# Reshaping an antibody against the molybdopterin synthase sulfur carrier subunit

A phenylalanine set in a β-strand is the most distinctive landmark of the site explored here, a patch of strands and loops on the molybdopterin synthase sulfur carrier subunit from Bacteroidota.

Target sequence: MKYGINLFGITKEIIGNTYIEIEMEDKTSAEQLLERLKNDYPKLKAIKSLLLAVNSEYAEKDLVIHFRDEIALIPPVSGG

The binder is an antibody Fv, with VH and VL each numbered sequentially along the chain.

Starting design: VH: QVQLQESGPGLVKPSETLSLTCTVSGFSIKGNWLHWVRQAPGKGLEWLGVILSFGNTTYNTPFTSRLTISVDTSKNQFSLKLSSVTAADTAVYYCARSVDAAFAHWGQGTLVTVSS VL: EIVLTQSPDFQSVTPKEKVTITCRASQSVNYALHWYQQKPDQSPKLLIKHADELQSGIPSRFSGSGSGTDFTLTINSLEAEDAATYYCQQSLMIQRTFGQGTKLEIK

In silico complex, binder last:
């Protein structure tokens, strides 16, 4: 399944885009997606408190993400 | 009960900065996606940008050099500043909250006229 | 940028008729397409989210369908109060875009 991810702040510079697509298994959790992103883009590991937001809300780590969801990668504004 | 209310000057001179505030009640702006949308008289809706409570923003591409959206969590308010305005910026300005990605809650709108 | 094109721009309609408004996206937006109603001098009102999810308090004569690039808003048995402008809006990307609007008037 292709998951579309919207990028904010420093994550745009690290990843080199404002929007990316990632192929993942069905029934992927927020934690699994975040870990995949950190593996694909290791500089993300330096960001403290990097969060996912799903459908305009911050996601709990065990939230199952669907391919229709609006997904955003949110770094902290004041520190990383 | 969720409410959003725009406030600010209704008349702005060309080349100056348009400044609006949205005051929200019935929910905390913390953890919510907060948007500005405008509508020129007789025209359609135009999305301007979004801010999250921690200050992350995305602006519609034509506005990236002129637009600033900011949030004040202690006042449960967020604001819009649009610099170097022209008559083309005359519009009704709405603040809005997205829920499940759709604009579920809207302010009543405030007309801002850019005129000498 | 994802461009949304609505059809028609304007339609004069008789009460009790079925009305269909379309929205075509320049690229797939999956189901991330929402419909709003706006009456003169009022804020937009969310009617339908995610292509087909009717919002609480919206009359059942309104329905939505479609996915990908082609979407439809349907009003079964139009009522006079439905005279308004209707907008589609996509949320696939953070940069939201709206269709140009469809104005419905009562004959």

All structures and outcomes here come from computational prediction rather than measurement, and real binding may differ. Each mutant is built on the best design so far, called the baseline, and compared with it.

## VH G55A and VL Y31D/L92A

The starting antibody has no reliable placement on the target. What happens if VH Gly55 in CDR-H2 becomes alanine, VL Tyr31 in CDR-L1 aspartate, and VL Leu92 in CDR-L3 alanine?

Predicted binding is reduced, and the replacements are dropped. The placement remains uncertain, so no contact explains the loss.

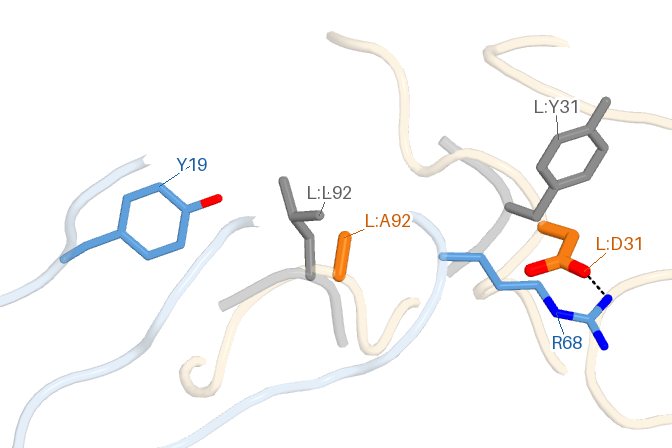
VL Y31D/L92A near target Tyr19 and Arg68, with old side chains in gray, new ones in orange and target residues in blue. Dashes in these pictures mark polar contacts in a single prediction; the text goes by what most predictions agree on, which may be fewer bonds.

## VH A101L

VH Ala101 sits in CDR-H3, with no contacts that can be trusted. How does a larger hydrophobic side chain fare here?

The leucine mutant scores below the baseline and is set aside. With the complex still unsettled, the cause is unclear.

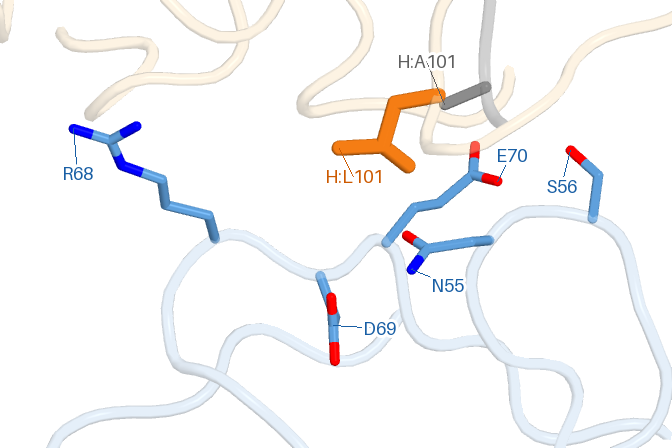
VH A101L with target Asn55, Ser56, Arg68, Asp69 and Glu70.

## VH T58L

The partners of VH Thr58 in CDR-H2 are likewise unknown. What comes of exchanging this polar residue for leucine?

Predicted binding is essentially unchanged. No dependable arrangement emerges, and threonine stays.

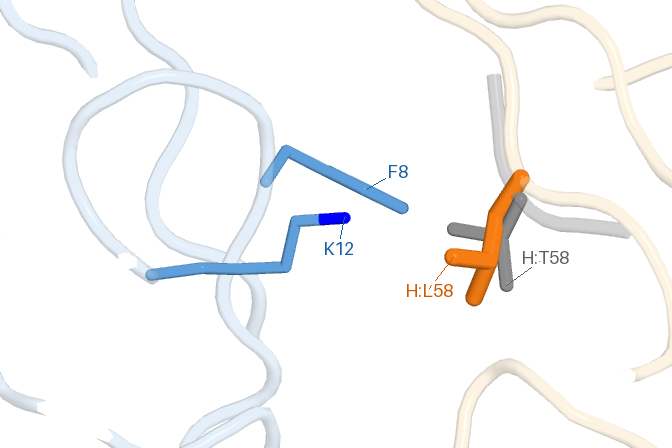
VH T58L with target Phe8 and Lys12.

## VH I29V

VH Ile29 in CDR-H1 has no assignable contacts either. Does it matter if valine shortens it by a carbon?

The replacement is predicted to be tolerated, without benefit. The antibody's position is still in doubt, and the starting design remains the baseline.

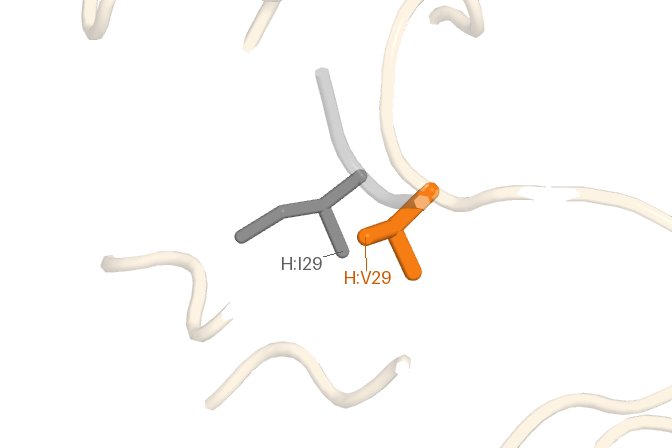
VH I29V, with no target residue close enough to draw.

## VH T58A

What if VH Thr58, its partners still undefined, is trimmed to alanine?

Predicted binding is improved, and this mutant becomes the baseline. The antibody now has a credible placement, in which VH Ala58 just grazes target Phe8. Since leucine makes no difference, small size may matter more than losing the hydroxyl, though so faint a contact explains little.

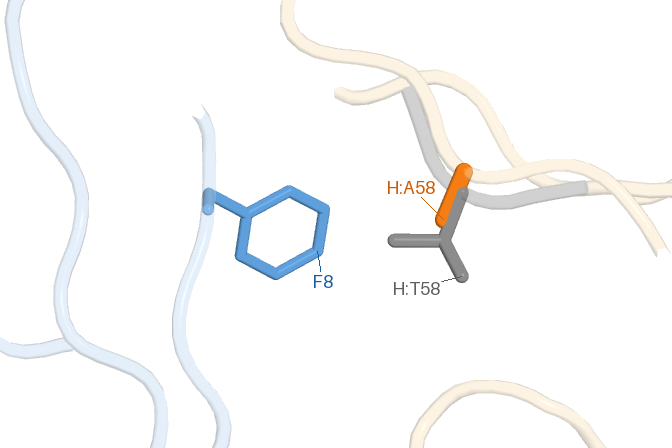
VH T58A beside target Phe8.

## VH S98Q

VH Ser98 in CDR-H3 hydrogen-bonds to target Ser56. What does the longer glutamine do in its place?

Predicted affinity rises sharply, and the replacement is carried forward. VH Gln98 keeps the bond to target Ser56 and also bonds to target Glu70. Its amide can both donate and accept hydrogen bonds, and its length probably reaches a carboxylate that serine cannot.

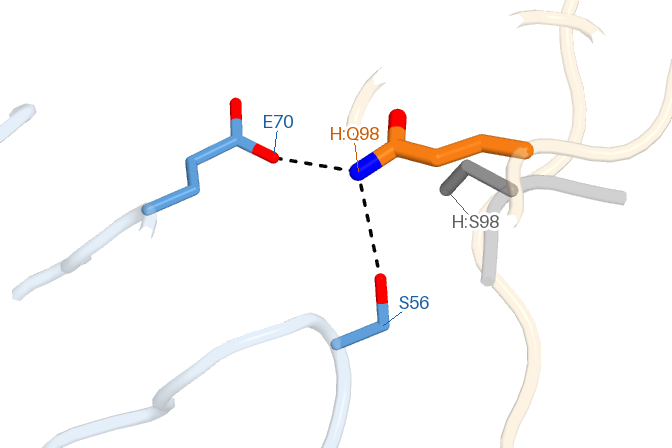
VH S98Q with target Ser56 and Glu70.

## VH N56G and VL Y31H

VH Asn56 in CDR-H2 rests against target Phe8 and Val77 and hydrogen-bonds to the backbone of target Pro75. VL Tyr31 lies against target Phe67 and Arg68. What follows when they become glycine and histidine, respectively?

The pair is predicted to be severely damaging and is discarded. The antibody no longer settles into a trustworthy position. Glycine removes the amide and loosens the loop, while histidine offers a smaller, more polar ring. Either or both could be responsible.

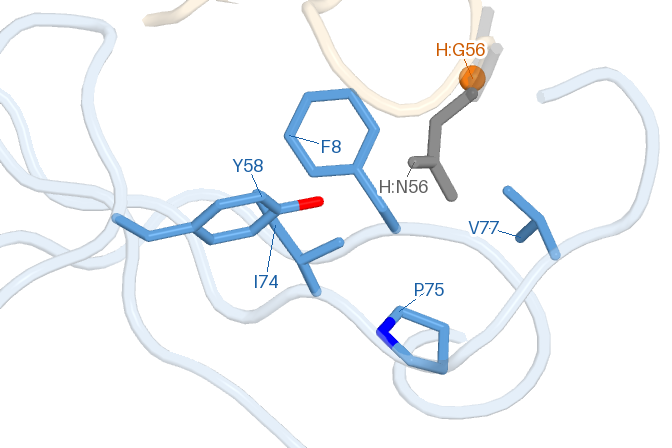
VH N56G with target Phe8, Tyr58, Ile74, Pro75 and Val77.

## VL L92V/I94V

In CDR-L3, VL Leu92 and Ile94 both make backbone hydrogen bonds to target Asn6. The leucine also touches target Tyr19, and the isoleucine presses against target Asn6 and Phe8. How does valine at both positions compare?

Predicted affinity falls, so the baseline stands. The backbone bonds survive, VL Val94 keeps the same partners, and VH Leu52 gains contact with target Ile74. However, VL Val92 does not reach target Tyr19. That lost packing is a plausible cause, although neither replacement is tested alone.

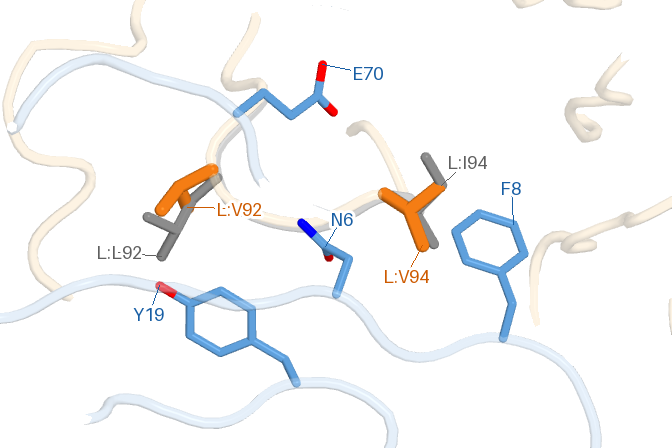
VL L92V/I94V with target Asn6, Phe8, Tyr19 and Glu70.

## VH S53F/A58T/Q98R

VH Ser53 in CDR-H2 brushes target Ser56 and Tyr58, VH Ala58 grazes target Phe8, and VH Gln98 bonds to target Ser56 and Glu70. What is the effect of phenylalanine, threonine and arginine in their respective places?

The mutant scores below the baseline and is not kept. VH Arg98 forms a salt bridge with target Glu70 and bonds to target Asn55 instead of Ser56, while VH Phe53 and Thr58 only skim the surface.

Other contacts shift. VH Asn56 meets target Ile74 but loses its bond to Pro75, and VH Trp33 leaves target Ala72. VL His50 meets target Arg68, while VL Tyr31 leaves target Phe67. The added bulk may disturb the fit more than a salt bridge can repay, but the mutant also undoes the helpful VH T58A, so arginine cannot be singled out.

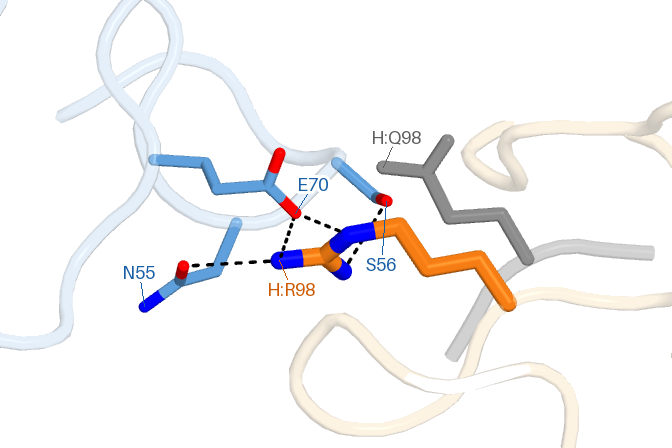
VH Q98R with target Asn55, Ser56 and Glu70.

## VH L52V/A101S and VL M93I

VH Leu52 in CDR-H2 contacts target Phe8, VH Ala101 hardly reaches target Glu70, and VL Met93 in CDR-L3 lies against target Tyr19. Where do valine, serine and isoleucine, in that order, take the design?

Together they are predicted to be advantageous, giving a new baseline. VH Val52 and VL Ile93 retain their aromatic partners, and VH Ser101 hydrogen-bonds to target Glu70. VH Ser53 also gains packing against target Tyr58, and VH Phe54 against target Leu51 and Pro75. A hydroxyl suits the carboxylate, and valine may let CDR-H2 sit closer, but the credit belongs to the set.

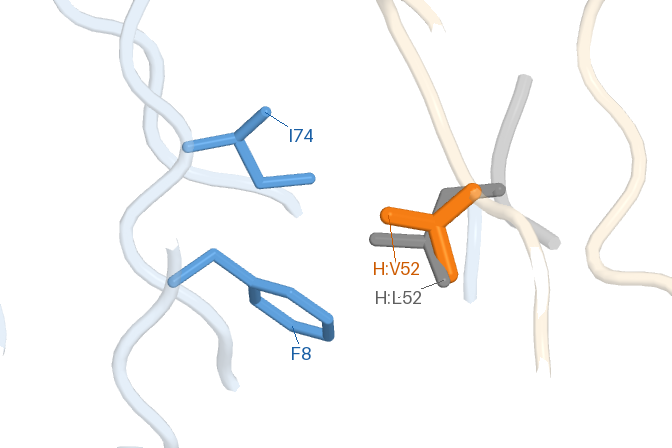
VH L52V with target Phe8 and Ile74.

## VH W33H

VH Trp33 in CDR-H1 covers target Ser56 and Ala72. What happens with histidine, another nitrogen-containing ring?

Predicted binding is greatly reduced, and tryptophan stays. VH His33 touches target Ser56 but not Ala72. VH Phe54 loses target Pro75, and VL Leu92 loses its backbone bond to target Asn6. Losses in both chains suggest that the broad indole helps seat the whole antibody.

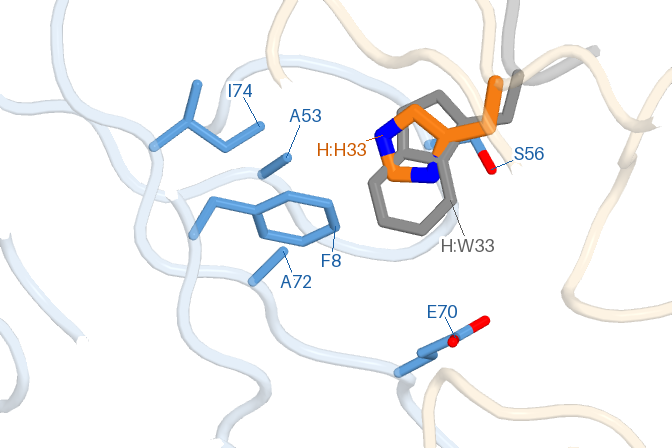
VH W33H with target Phe8, Ala53, Ser56, Glu70, Ala72 and Ile74.

## VH W33F

And if VH Trp33, lying over target Ser56 and Ala72, becomes phenylalanine?

Predicted affinity falls, though less steeply than with histidine, and the baseline holds. VH Phe33 keeps both partners and adds target Ala53, while VH Gln98 and Ser101 gain contacts with target Ser56. Yet VH Phe54 parts from target Leu51, Pro75 and Pro76. A nonpolar ring seems to suit this patch better than a polar one, but tryptophan's size may be needed to position CDR-H2.

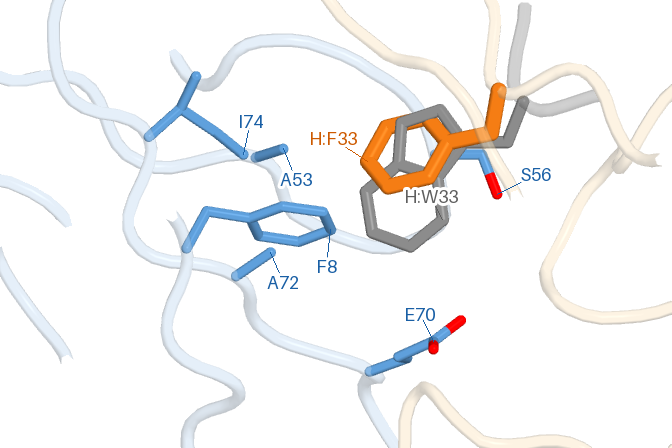
VH W33F with target Phe8, Ala53, Ser56, Glu70, Ala72 and Ile74.

## VL Q55E

VL Gln55 in CDR-L2 makes no lasting contact with the target. What does a negative charge do here?

Predicted binding is about the same, and glutamine is retained. Glutamate finds no consistent partner either, probably because it lies too far from the target.

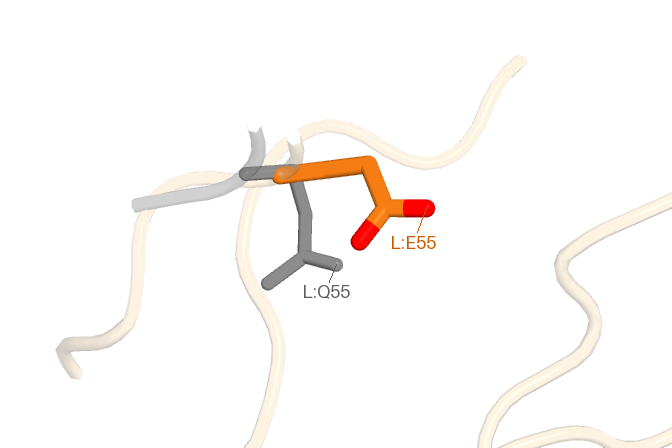
VL Q55E, with no target residue close enough to draw.

## VH S53P/F54Y

VH Ser53 now hydrogen-bonds to target Tyr58 and touches both it and Ile74. VH Phe54 spreads across target Leu51, Tyr58, Ile74, Pro75 and Pro76. How does CDR-H2 respond to proline and tyrosine?

The mutant scores above the baseline and takes its place. VH Pro53 nestles against target Leu51 and Ile74. VH Tyr54 stays on target Ile74, Pro75 and Pro76 and hydrogen-bonds to the backbone of target Ser49. VH Trp33, Val52 and Asn56 also close in on target Ile74.

Neither new residue touches target Tyr58, and VH Gln98 loses its bond to target Ser56. Proline may stiffen the loop while tyrosine's hydroxyl anchors it, outweighing those losses, though their effects cannot be separated.

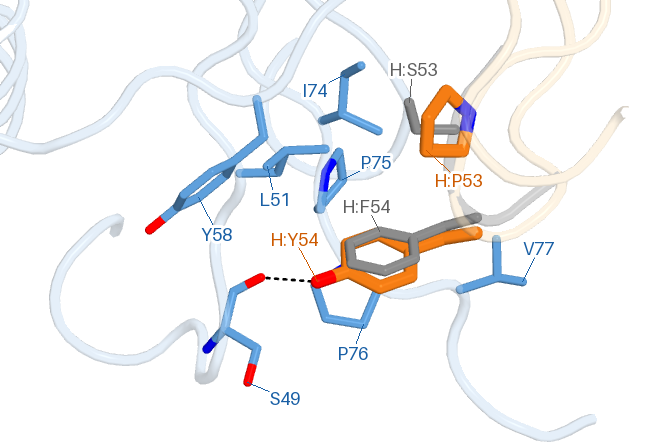
VH S53P/F54Y with target Ser49, Leu51, Tyr58, Ile74, Pro75, Pro76 and Val77.

## VH A102P

VH Ala102 in CDR-H3 has no stable partner on the target. What difference does proline make?

Predicted affinity rises, and the replacement is kept. VH Pro102 has no stable partner either, so contacts do not explain the gain. Its ring may restrain the loop that presents VH Gln98 and Ser101.

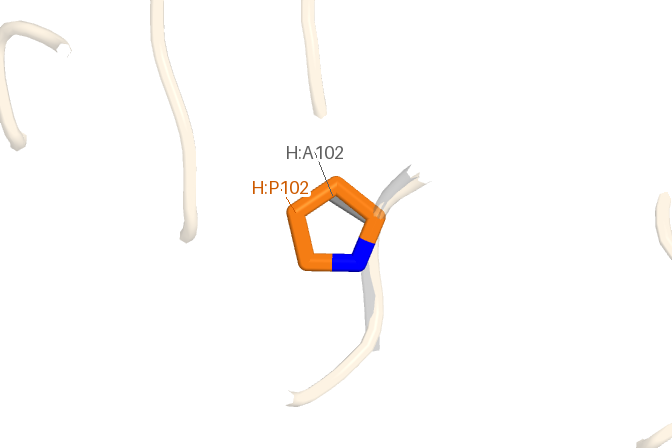
VH A102P, with no target residue close enough to draw.

## What this target wants from a binder

The best design overall carries VH L52V/S53P/F54Y/T58A/S98Q/A101S/A102P and VL M93I. Its predicted binding is greatly improved over the start, and its interface is modelled with confidence.

Final design: VH: QVQLQESGPGLVKPSETLSLTCTVSGFSIKGNWLHWVRQAPGKGLEWLGVIVPYGNTAYNTPFTSRLTISVDTSKNQFSLKLSSVTAADTAVYYCARQVDSPFAHWGQGTLVTVSS VL: EIVLTQSPDFQSVTPKEKVTITCRASQSVNYALHWYQQKPDQSPKLLIKHADELQSGIPSRFSGSGSGTDFTLTINSLEAEDAATYYCQQSLIIQRTFGQGTKLEIK

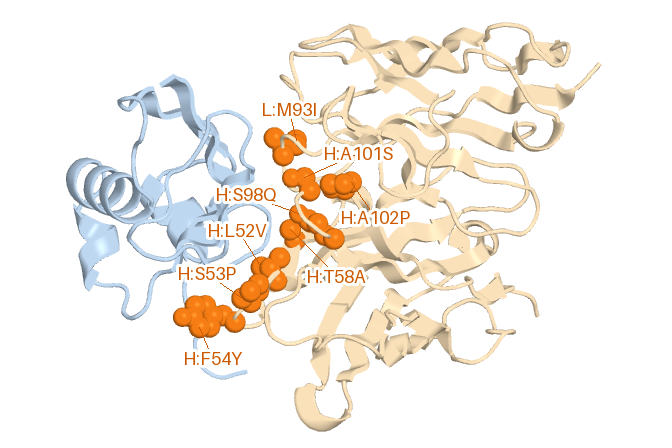
The whole final complex, with the target in pale blue, the binder in pale orange and side chains that differ from the start as orange spheres.

The predictions favor close hydrophobic packing around target Phe8 and Ile74. Tryptophan is preferred at VH 33, alongside the CDR-H2 combination of Val52, Pro53 and Tyr54, with a small alanine at VH 58. VH Tyr54 and Asn56 add polar groups that bond to the target backbone at Ser49 and Pro75, respectively.

Around target Glu70, they favor neutral hydrogen-bond donors, VH Gln98 and Ser101, next to a salt bridge from VL Arg96. VH Asp100 engages target Asn55 and Ser56, and proline is preferred at VH 102. In VL, the aliphatic Leu92, Ile93 and Ile94 cover target Tyr19 and Phe8 while their loop's backbone bonds to target Asn6, and the aromatic VL Tyr31 meets target Phe67 and Arg68.

The predictions argue against smaller rings at VH 33. Less certainly, because the replacements come in groups, they also disfavor shrinking VH Asn56, VL Tyr31 or VL Leu92, and placing bulky residues at VH 53 and 98. They reward the fit of the whole interface over any single new contact.